Side-chain changes in a nanobody against a TetR family regulator

The target was a TetR family transcriptional regulator from Pseudomonadota.

Target sequence: MKNRDIKRQAILDTAYRLFTTHGFDKTTISEITRQVGGSKATIYSHFGSKEELFVECMMAAAEDYITSNVALLDSSGSDPGTALREFGAGFLSFASSPDSVATQRLLVAEAARSGIGRLFFTKITNLLGFVAAFLSKLMAAGVLRTDDAQLAAAQLRALLEAEVVESLLLHVRENSPDEKEILRAVGRAVAVFMRAYAPTAR

Starting nanobody, numbered sequentially along the chain rather than by an antibody scheme: QVKLEESGGGLVQAGGSLRLSCAASGRTDSIYRMGWFRQTPGKERELVAAIFMRVSIAHYADSVKGRFTISRDNAKSTVYLQMNSLKPEDTAVYYCAARGAFSRLNYWGPGTQVTVSS

The two are predicted to dock like this:
């Protein structure tokens, strides 16, 4: 791992802890430099603003998770329905975890501030792009009907989240779903998705 | 932080079996995925197998499918790699890896040598 990458990760880890502990306003670039070492210029060489750093550190795990899981699923060799259910189970287990819910709440709470919402939305859109690339392969193989793959990815995410994620975000529900609930919710979501994107009958 | 300790490596004849274990300690409740990578000298680490900790979904590299099995024991925060029908090509340092919700980087174990003689 290159020296620049090690420093970048140290900044992200420190910023994440400070933002989740003290909130956006009470966390300063000066405090981050004090704990990581180096200067404000060093931090700004990696991240263009406090807002960019906030979004980067809150979304880091999601980015890694989605890109890794799409790549792994791509190489699995499972039939497409099984592949989508496995992807969905992994996605929902991550998205419904206490840490993922907490970071999403922070991002939404600060979304109106100084471009954070736009940065967050851009990250979501880029992550959907990786899922869309996977769905495009299924469309090209005739497993799914050919359509707008980016939209399909957004619709799949919405279906996967439909049963549990909003209630967790809003504190209506406090407990993460267990494995049985995740697998059942994913099964229903993928079944709806597959019917909506079934190949056109001749 | 998360600490990982591998065990179970060693020398084995081709066609033999080994079972690797990886115990996680520290902030294990934040780990959503664990797995095994392997590395031969001069090459990058390659994924061997991975498993999600909250759902029993496993993935395998093509070169090990049908021969290796990953499993988990969440009560012990431990994952296992059962390696059967070992080939000389499986000779490598095997690293346990864990991924948490807060970090883009894996937590890595120190590695354990597996040597398969012909």
């Amino acid at each position: 791992m290159k020296n620049r990458d090690i420093k970048r990760q140290a900044i992200l880890d420190t910023a994440y802890r400070l933002f989740t502990t003290h909130g956006f306003d009470k966390t300063t670039i000066s405090e981050i430099t004090r704990q990581v070492g180096g200067s404000k210029a060093t931090i700004y060489s990696h991240f263009g603003s406090k807002e960019e750093l906030f979004v980067e550190c809150m979304m880091a795990a999601a980015e890694d998770y989605i890109t890794s899981n799409v790549a792994l699923l791509d190489s699995s060799g499972s039939d497409p329905g099984t592949a989508l259910r496995e992807f969905g189970a992994g996605f929902l287990s991550f998205a419904s975890s206490p840490d993922s819910v907490a970071t999403q709440r922070l991002l939404v709470a600060e979304a109106a501030r100084s471009g954070i919402g736009r940065l967050f939305f851009t990250k979501i859109t880029n992550l959907l792009g990786f899922v869309a690339a996977f769905l495009s392969k299924l469309m090209a193989a005739g497993v799914l009907r050919t359509d707008d793959a980016q939209l399909a990815a957004a619709q799949l995410r919405a279906l996967l989240e439909a049963e549990v994620v909003e209630s967790l975000l809003l504190h209506v529900r406090e407990n993460s779903p267990d494995e049985k609930e995740i697998l059942r919710a994913v099964g229903r979501a993928v079944a709806v998705f597959m019917r909506a994107y079934a190949p056109t009958a001749r | 932080q998360v600490k990982l300790e591998e065990s179970g490596g060693g020398l084995v004849q081709a066609g033999g079996s080994l079972r690797l274990s990886c115990a996680a300690s520290g902030r294990t409740d934040s780990i959503y995925r664990m797995g095994w990578f392997r590395q031969t000298p001069g090459k990058e680490r390659e994924l061997v197998a991975a498993i999600f900790m909250r759902v029993s979904i496993a993935h395998y590299a093509d070169s090990v499918k049908g021969r290796f099995t990953i499993s988990r024991d969440n009560a012990k925060s431990t994952v296992y790699l059962q390696m059967n029908s070992l080939k000389p090509e499986d000779t490598a340092v095997y690293y346990c890896a864990a991924r948490g919700a807060f970090s883009r980087l894996n937590y890595w174990g120190p590695g354990t040598q597996v040597t398969v003689s012909s």

The structures and binding effects described here may be plausible, but all were computed and none was measured.

The first variant, F52I+R54E+N106D, fell far behind the starting nanobody, the initial reference, in the prediction. In the binder's CDR2, F52 had rested against target Y65 and G90, while R54 had hydrogen-bonded to target S96 and the backbone of S93 and P177. Binder N106 had no stable partner. Glutamate cannot donate hydrogen bonds as arginine does, a possible cost, but the variant could not be placed reliably.

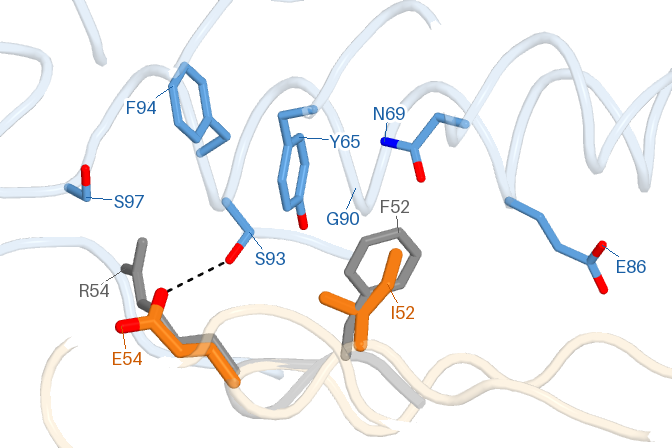
Binder changes R54E and F52I, with old side chains in gray, new ones in orange, and target residues including Y65, G90 and S93 in blue. Here and below, any dashes link polar atoms that lie close in one sampled model; a bond that most other predictions lack is treated as absent in the text.

V55K+H59I+F102K underperformed badly in silico. Binder V55 had sat among target A89, S93, E179 and I182, H59 against target L72, and F102 against target Y16 and D99. No dependable pose emerged, though putting charged lysines into two nonpolar packing positions may have been costly.

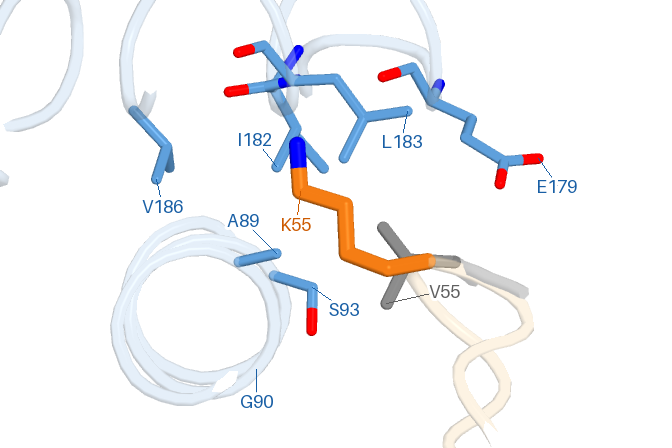
V55K laid onto the reference pose, near target A89, S93, E179 and I182.

S103D+R104Q, in CDR3, was expected to reduce affinity. Binder S103 had only grazed target Q9 and D13, whereas R104 had packed against target A60 and D64 and formed a salt bridge with E63, despite lying near the target's R8. The new arrangement was uncertain, but making the loop more negative plausibly suited these acidic neighbours poorly.

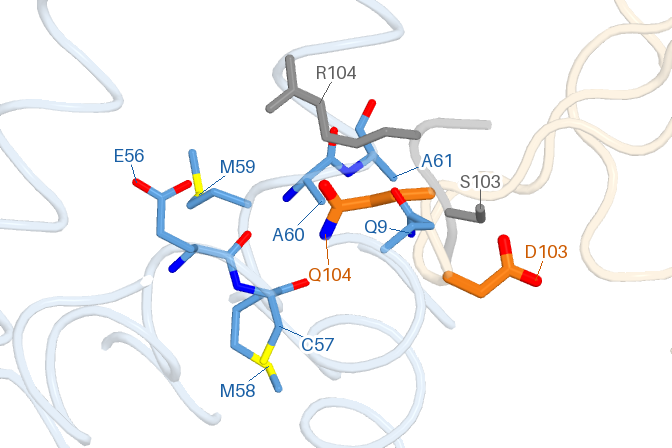
R104Q and S103D laid onto the reference pose, near target Q9, A60 and A61.

Y32H+F52I+I57L came out behind in the prediction. Binder Y32, in CDR1, had lain against target Y65 and F94, sharing Y65 with binder F52, while I57 had met target E86 and A89. Shrinking both aromatic residues together might have loosened this patch, although the variant's position was too uncertain to tell.

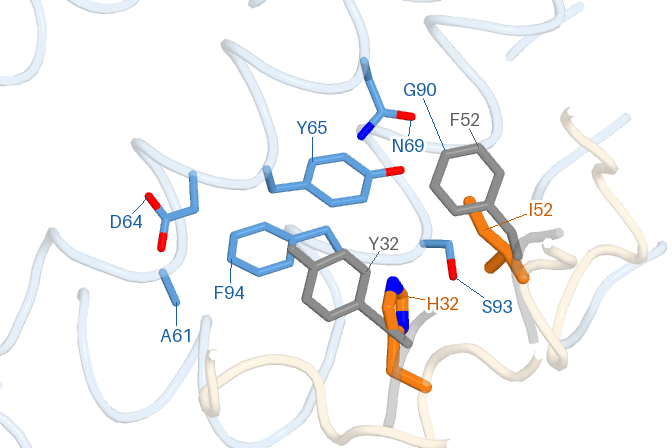
Y32H and F52I with target Y65, G90, S93 and F94.

With R99L+S103F, the nanobody underperformed in silico. Binder R99 had formed a salt bridge with target D64, which leucine cannot do, and phenylalanine added bulk where S103 had hardly reached the target. Without a trustworthy pose, either change remained a candidate cause.

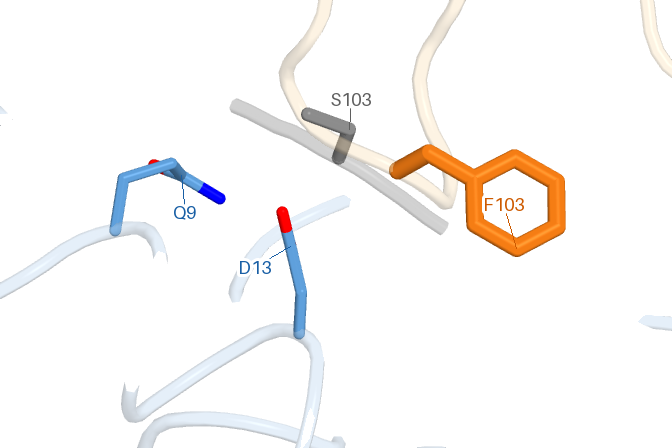
S103F beside target Q9 and D13.

I57V+F102I came out about level with the reference and was not retained. Binder V57 kept target E86 but lost A89, and I102 kept target Y16 but lost D99. Binder Y32 also parted from target F94. The thinner contacts did not explain the unchanged result, which suggested some tolerance for other hydrophobic residues at these positions.

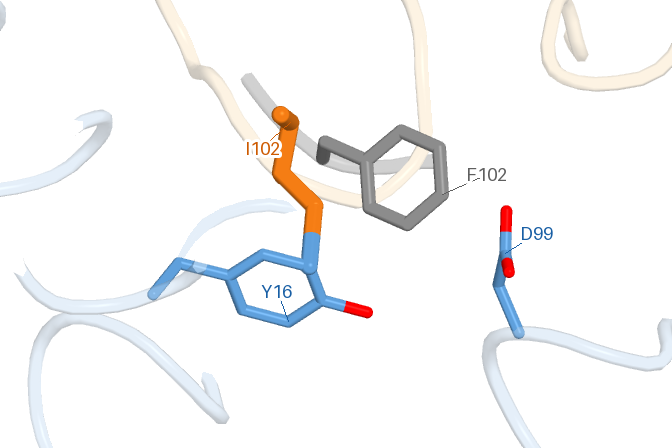
F102I beside target Y16 and D99.

Y32F+I57V+F102M outperformed the starting design in silico and became the reference, carrying all three changes forward. Where binder F102 had met only target Y16 and D99, M102 also reached A61, F94, S100 and T103. A flexible, unbranched methionine probably fitted between these helical residues better than a rigid ring or a branched isoleucine. Binder F32 packed against target S93 and F94 in place of Y65 and F94, and V57 made only glancing contact. The whole pose shifted too, bringing binder L105 against target D13, so the gain could not be assigned to methionine alone.

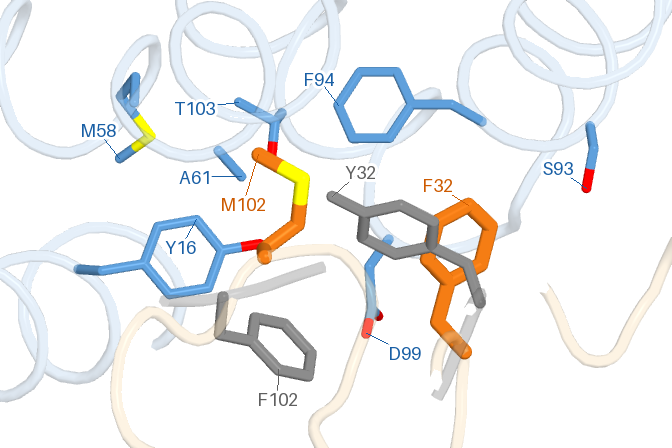
F102M and Y32F among target Y16, A61, S93, F94, D99 and T103.

Against this new reference, F52W+R54K+S103G was expected to reduce affinity sharply. Binder F52 had fitted against target Y65, N69 and G90, R54 had kept its hydrogen bonds, and S103 had been peripheral. The variant found no convincing placement. Tryptophan may have been too large for a site so close to the helix backbone at target G90.

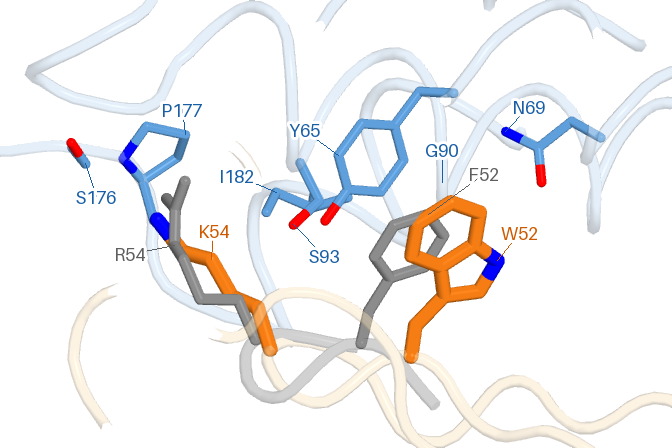
R54K and F52W with target Y65, N69, G90, S93 and P177.

V55L+S56Y+A101D came out far behind in the prediction. Binder V55 had nestled against target A89, S93 and I182, the backbone of S56 had hydrogen-bonded to target E179, and A101 had skimmed target A61, F94 and S97. Crowding in CDR2 or a charge beside the target's F94 ring could have been responsible, but no reliable structure distinguished these possibilities.

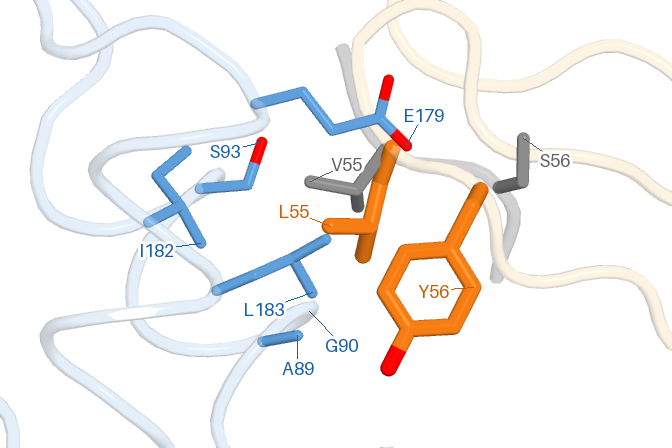
V55L and S56Y with target A89, S93, E179 and I182.

R99Y+M102A underperformed the reference in silico. Binder Y99 only brushed target D64, losing the salt bridge, and A102 retained just target Y16 from methionine's broad set of partners. Alanine presumably left that space underfilled, although the two losses could not be separated.

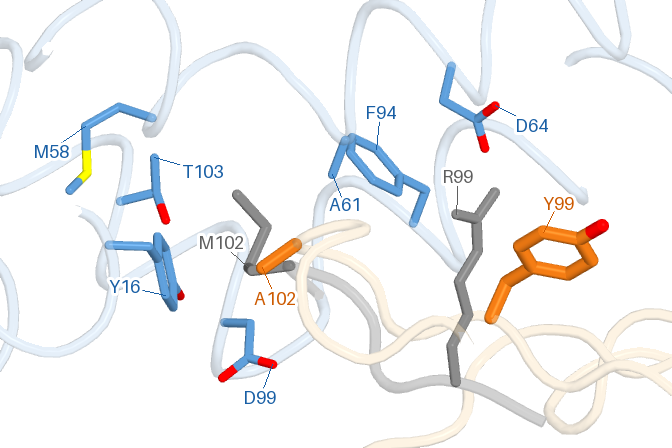
M102A and R99Y with target Y16, A61, D64, F94 and T103.

For F52Y+R104G, the expectation was reduced affinity. Binder Y52 gained a hydrogen bond to target N69 and kept G90, but no longer packed against Y65. Glycine gave up R104's packing against target Q9 and A60, and binder M102 lost target F94 and S100. The new hydrogen bond apparently did not repay the lost packing.

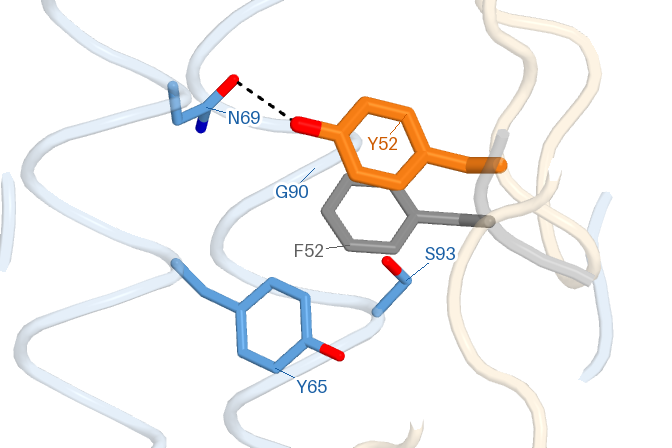
F52Y with target Y65, N69, G90 and S93.

F52L+R99Y+L105F trailed the reference in the prediction. Binder L52 kept target G90 but lost Y65 and N69. Neither Y99 nor F105 held a steady contact, whereas their predecessors had engaged target D64, and Q9 and D13, respectively. Binder M102 also withdrew from target F94, S100 and T103, suggesting that changes elsewhere could unseat it.

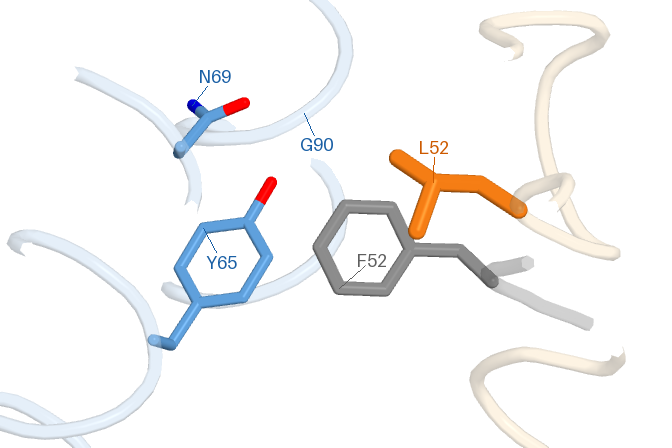
F52L with target Y65, N69 and G90.

F52W+S103M+L105Y underperformed by a wide margin in silico. All three changes added bulk, at position 52 facing target Y65, N69 and G90, and at 103 and 105 near target D13. As with the earlier tryptophan variant, the complex could not be modelled with confidence, which supported, without proving, a size limit at binder position 52.

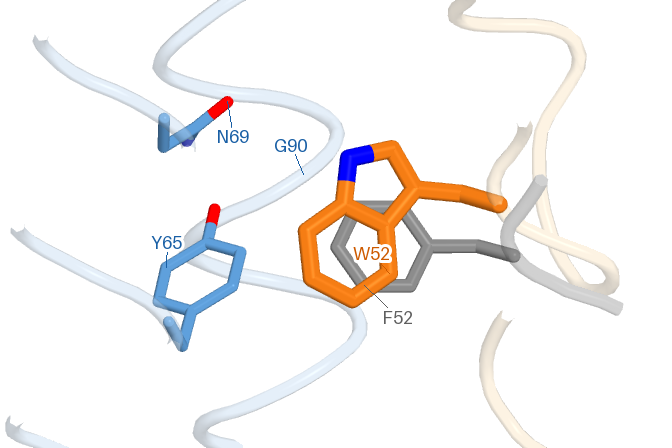
F52W with target Y65, N69 and G90.

F52I+R54K was expected to enhance affinity, and both changes passed into the reference. Binder I52 let go of target N69 but preserved packing against both Y65 and G90, which the leucine and tyrosine variants had not. Binder K54 kept the hydrogen bond to the backbone of target P177, gave up those to S93 and S96, and laid its chain against I182. Elsewhere, binder V57 gained packing against target E86, and framework K65 bonded to the backbone of target S75, while binder S56 lost its bond to target E179. Each change had earlier appeared in a losing variant, a reminder that a combination's outcome need not apply to each member.

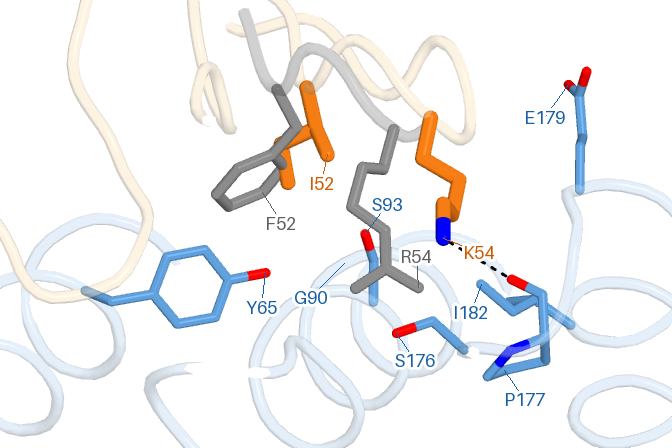
R54K and F52I with target Y65, G90, S93, P177 and I182.

F32Q+K54L+M102Q came out far behind the updated reference in the prediction. Binder Q32 scarcely reached target Y65, S93 and F94, which the phenyl ring had covered. Binder L54 packed against target D178, E179 and I182 but could not supply the hydrogen bond to P177. Binder Q102 gained hydrogen bonds to target S100 and T103 while losing A61 and F94. Polar contacts seemed a poor exchange for nonpolar packing around target F94, though the lost backbone bond may also have mattered.

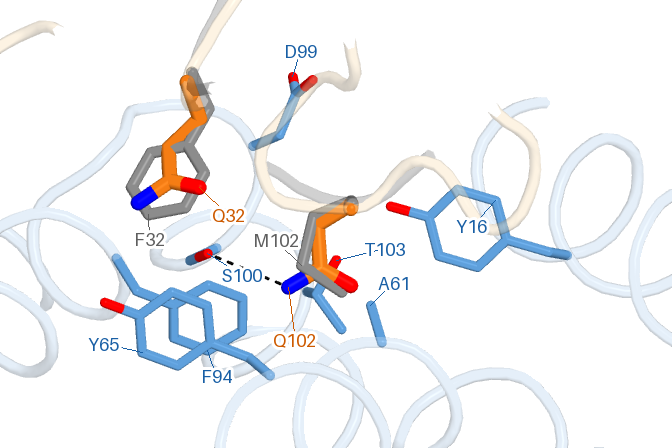
M102Q and F32Q with target Y16, Y65, F94, S100 and T103.

A large reduction in affinity was expected from F32L+R99K+A101V. Binder L32 kept the ring's partners, K99 made a salt bridge with target D64, which R99 by then only grazed, and V101 added target S97 and D99 to alanine's contact with F94. Some contacts disappeared elsewhere, including binder M102 with target S100, but the contacts did not explain so large a drop.

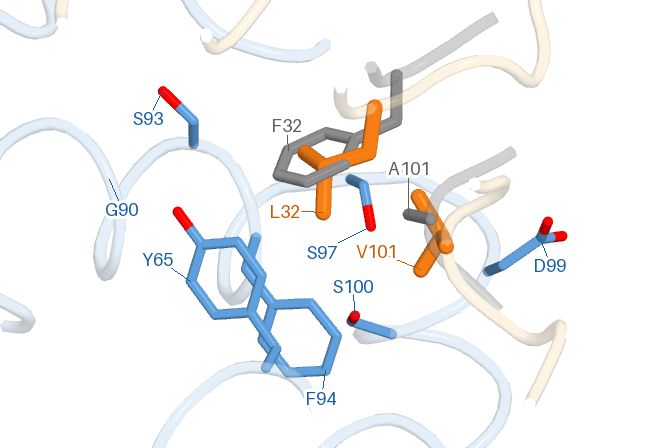
A101V and F32L with target Y65, S93, F94, S97 and D99.

R33E+S56G+L105T came out ahead in the prediction and became the reference. Binder R33 had faintly touched target Y65 and N69, and S56 target E179, while neither replacement had a steady partner. Binder T105, like the leucine before it, only skimmed target D13. Binder V55 lost target S93 and framework K65 lost its bonds to target S75, so the contacts offered no explanation for the gain.

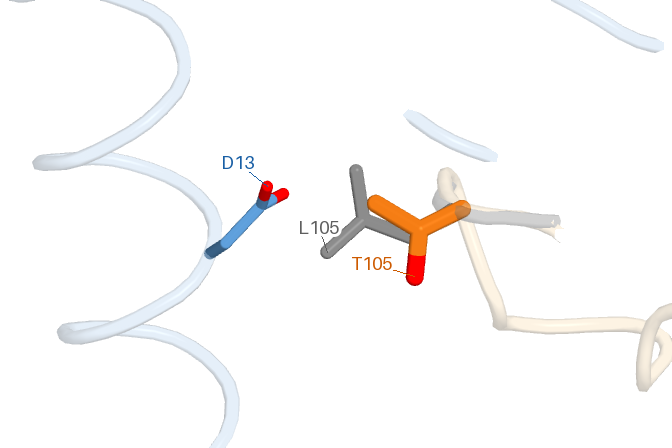
L105T beside target D13.

That variant was the best overall and far outperformed the starting nanobody in silico, with a confidently modelled interface. It carried Y32F+R33E+F52I+R54K+S56G+I57V+F102M+L105T.

Final sequence: QVKLEESGGGLVQAGGSLRLSCAASGRTDSIFEMGWFRQTPGKERELVAAIIMKVGVAHYADSVKGRFTISRDNAKSTVYLQMNSLKPEDTAVYYCAARGAMSRTNYWGPGTQVTVSS

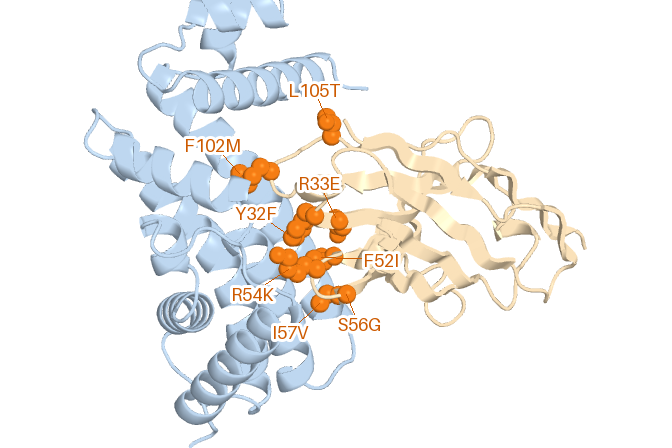
The whole final complex, with the target in pale blue, the binder in pale orange, and side chains that differ from the start as orange spheres.

Against this target, the predictions favored a closely fitted hydrophobic centre, although no change was tested alone. Binder position 32 did best with phenylalanine against target Y65, S93 and F94, and position 52 with isoleucine spanning target Y65 and G90. Position 102 favored a long, flexible, nonpolar methionine among target Y16, A61, F94, D99, S100 and T103. Small binder residues completed the packing: A101 on target F94, V55 on target A89 and I182, and V57 on target E86, with binder H59 resting on target L72.

Around that centre, the predictions favored a hydrogen-bond donor at binder position 54, such as lysine, to reach the backbone of target P177. The best design also kept arginines facing acidic residues, binder R104 with target D64 and the never-varied framework R72 with target E179, and every variant that replaced binder R99 or R104 fell behind. The combinations to avoid, by these predictions, put tryptophan at binder position 52, larger or charged residues at 55 or 101, histidine, glutamine or leucine at 32, or a tiny, polar or charged side chain at 102.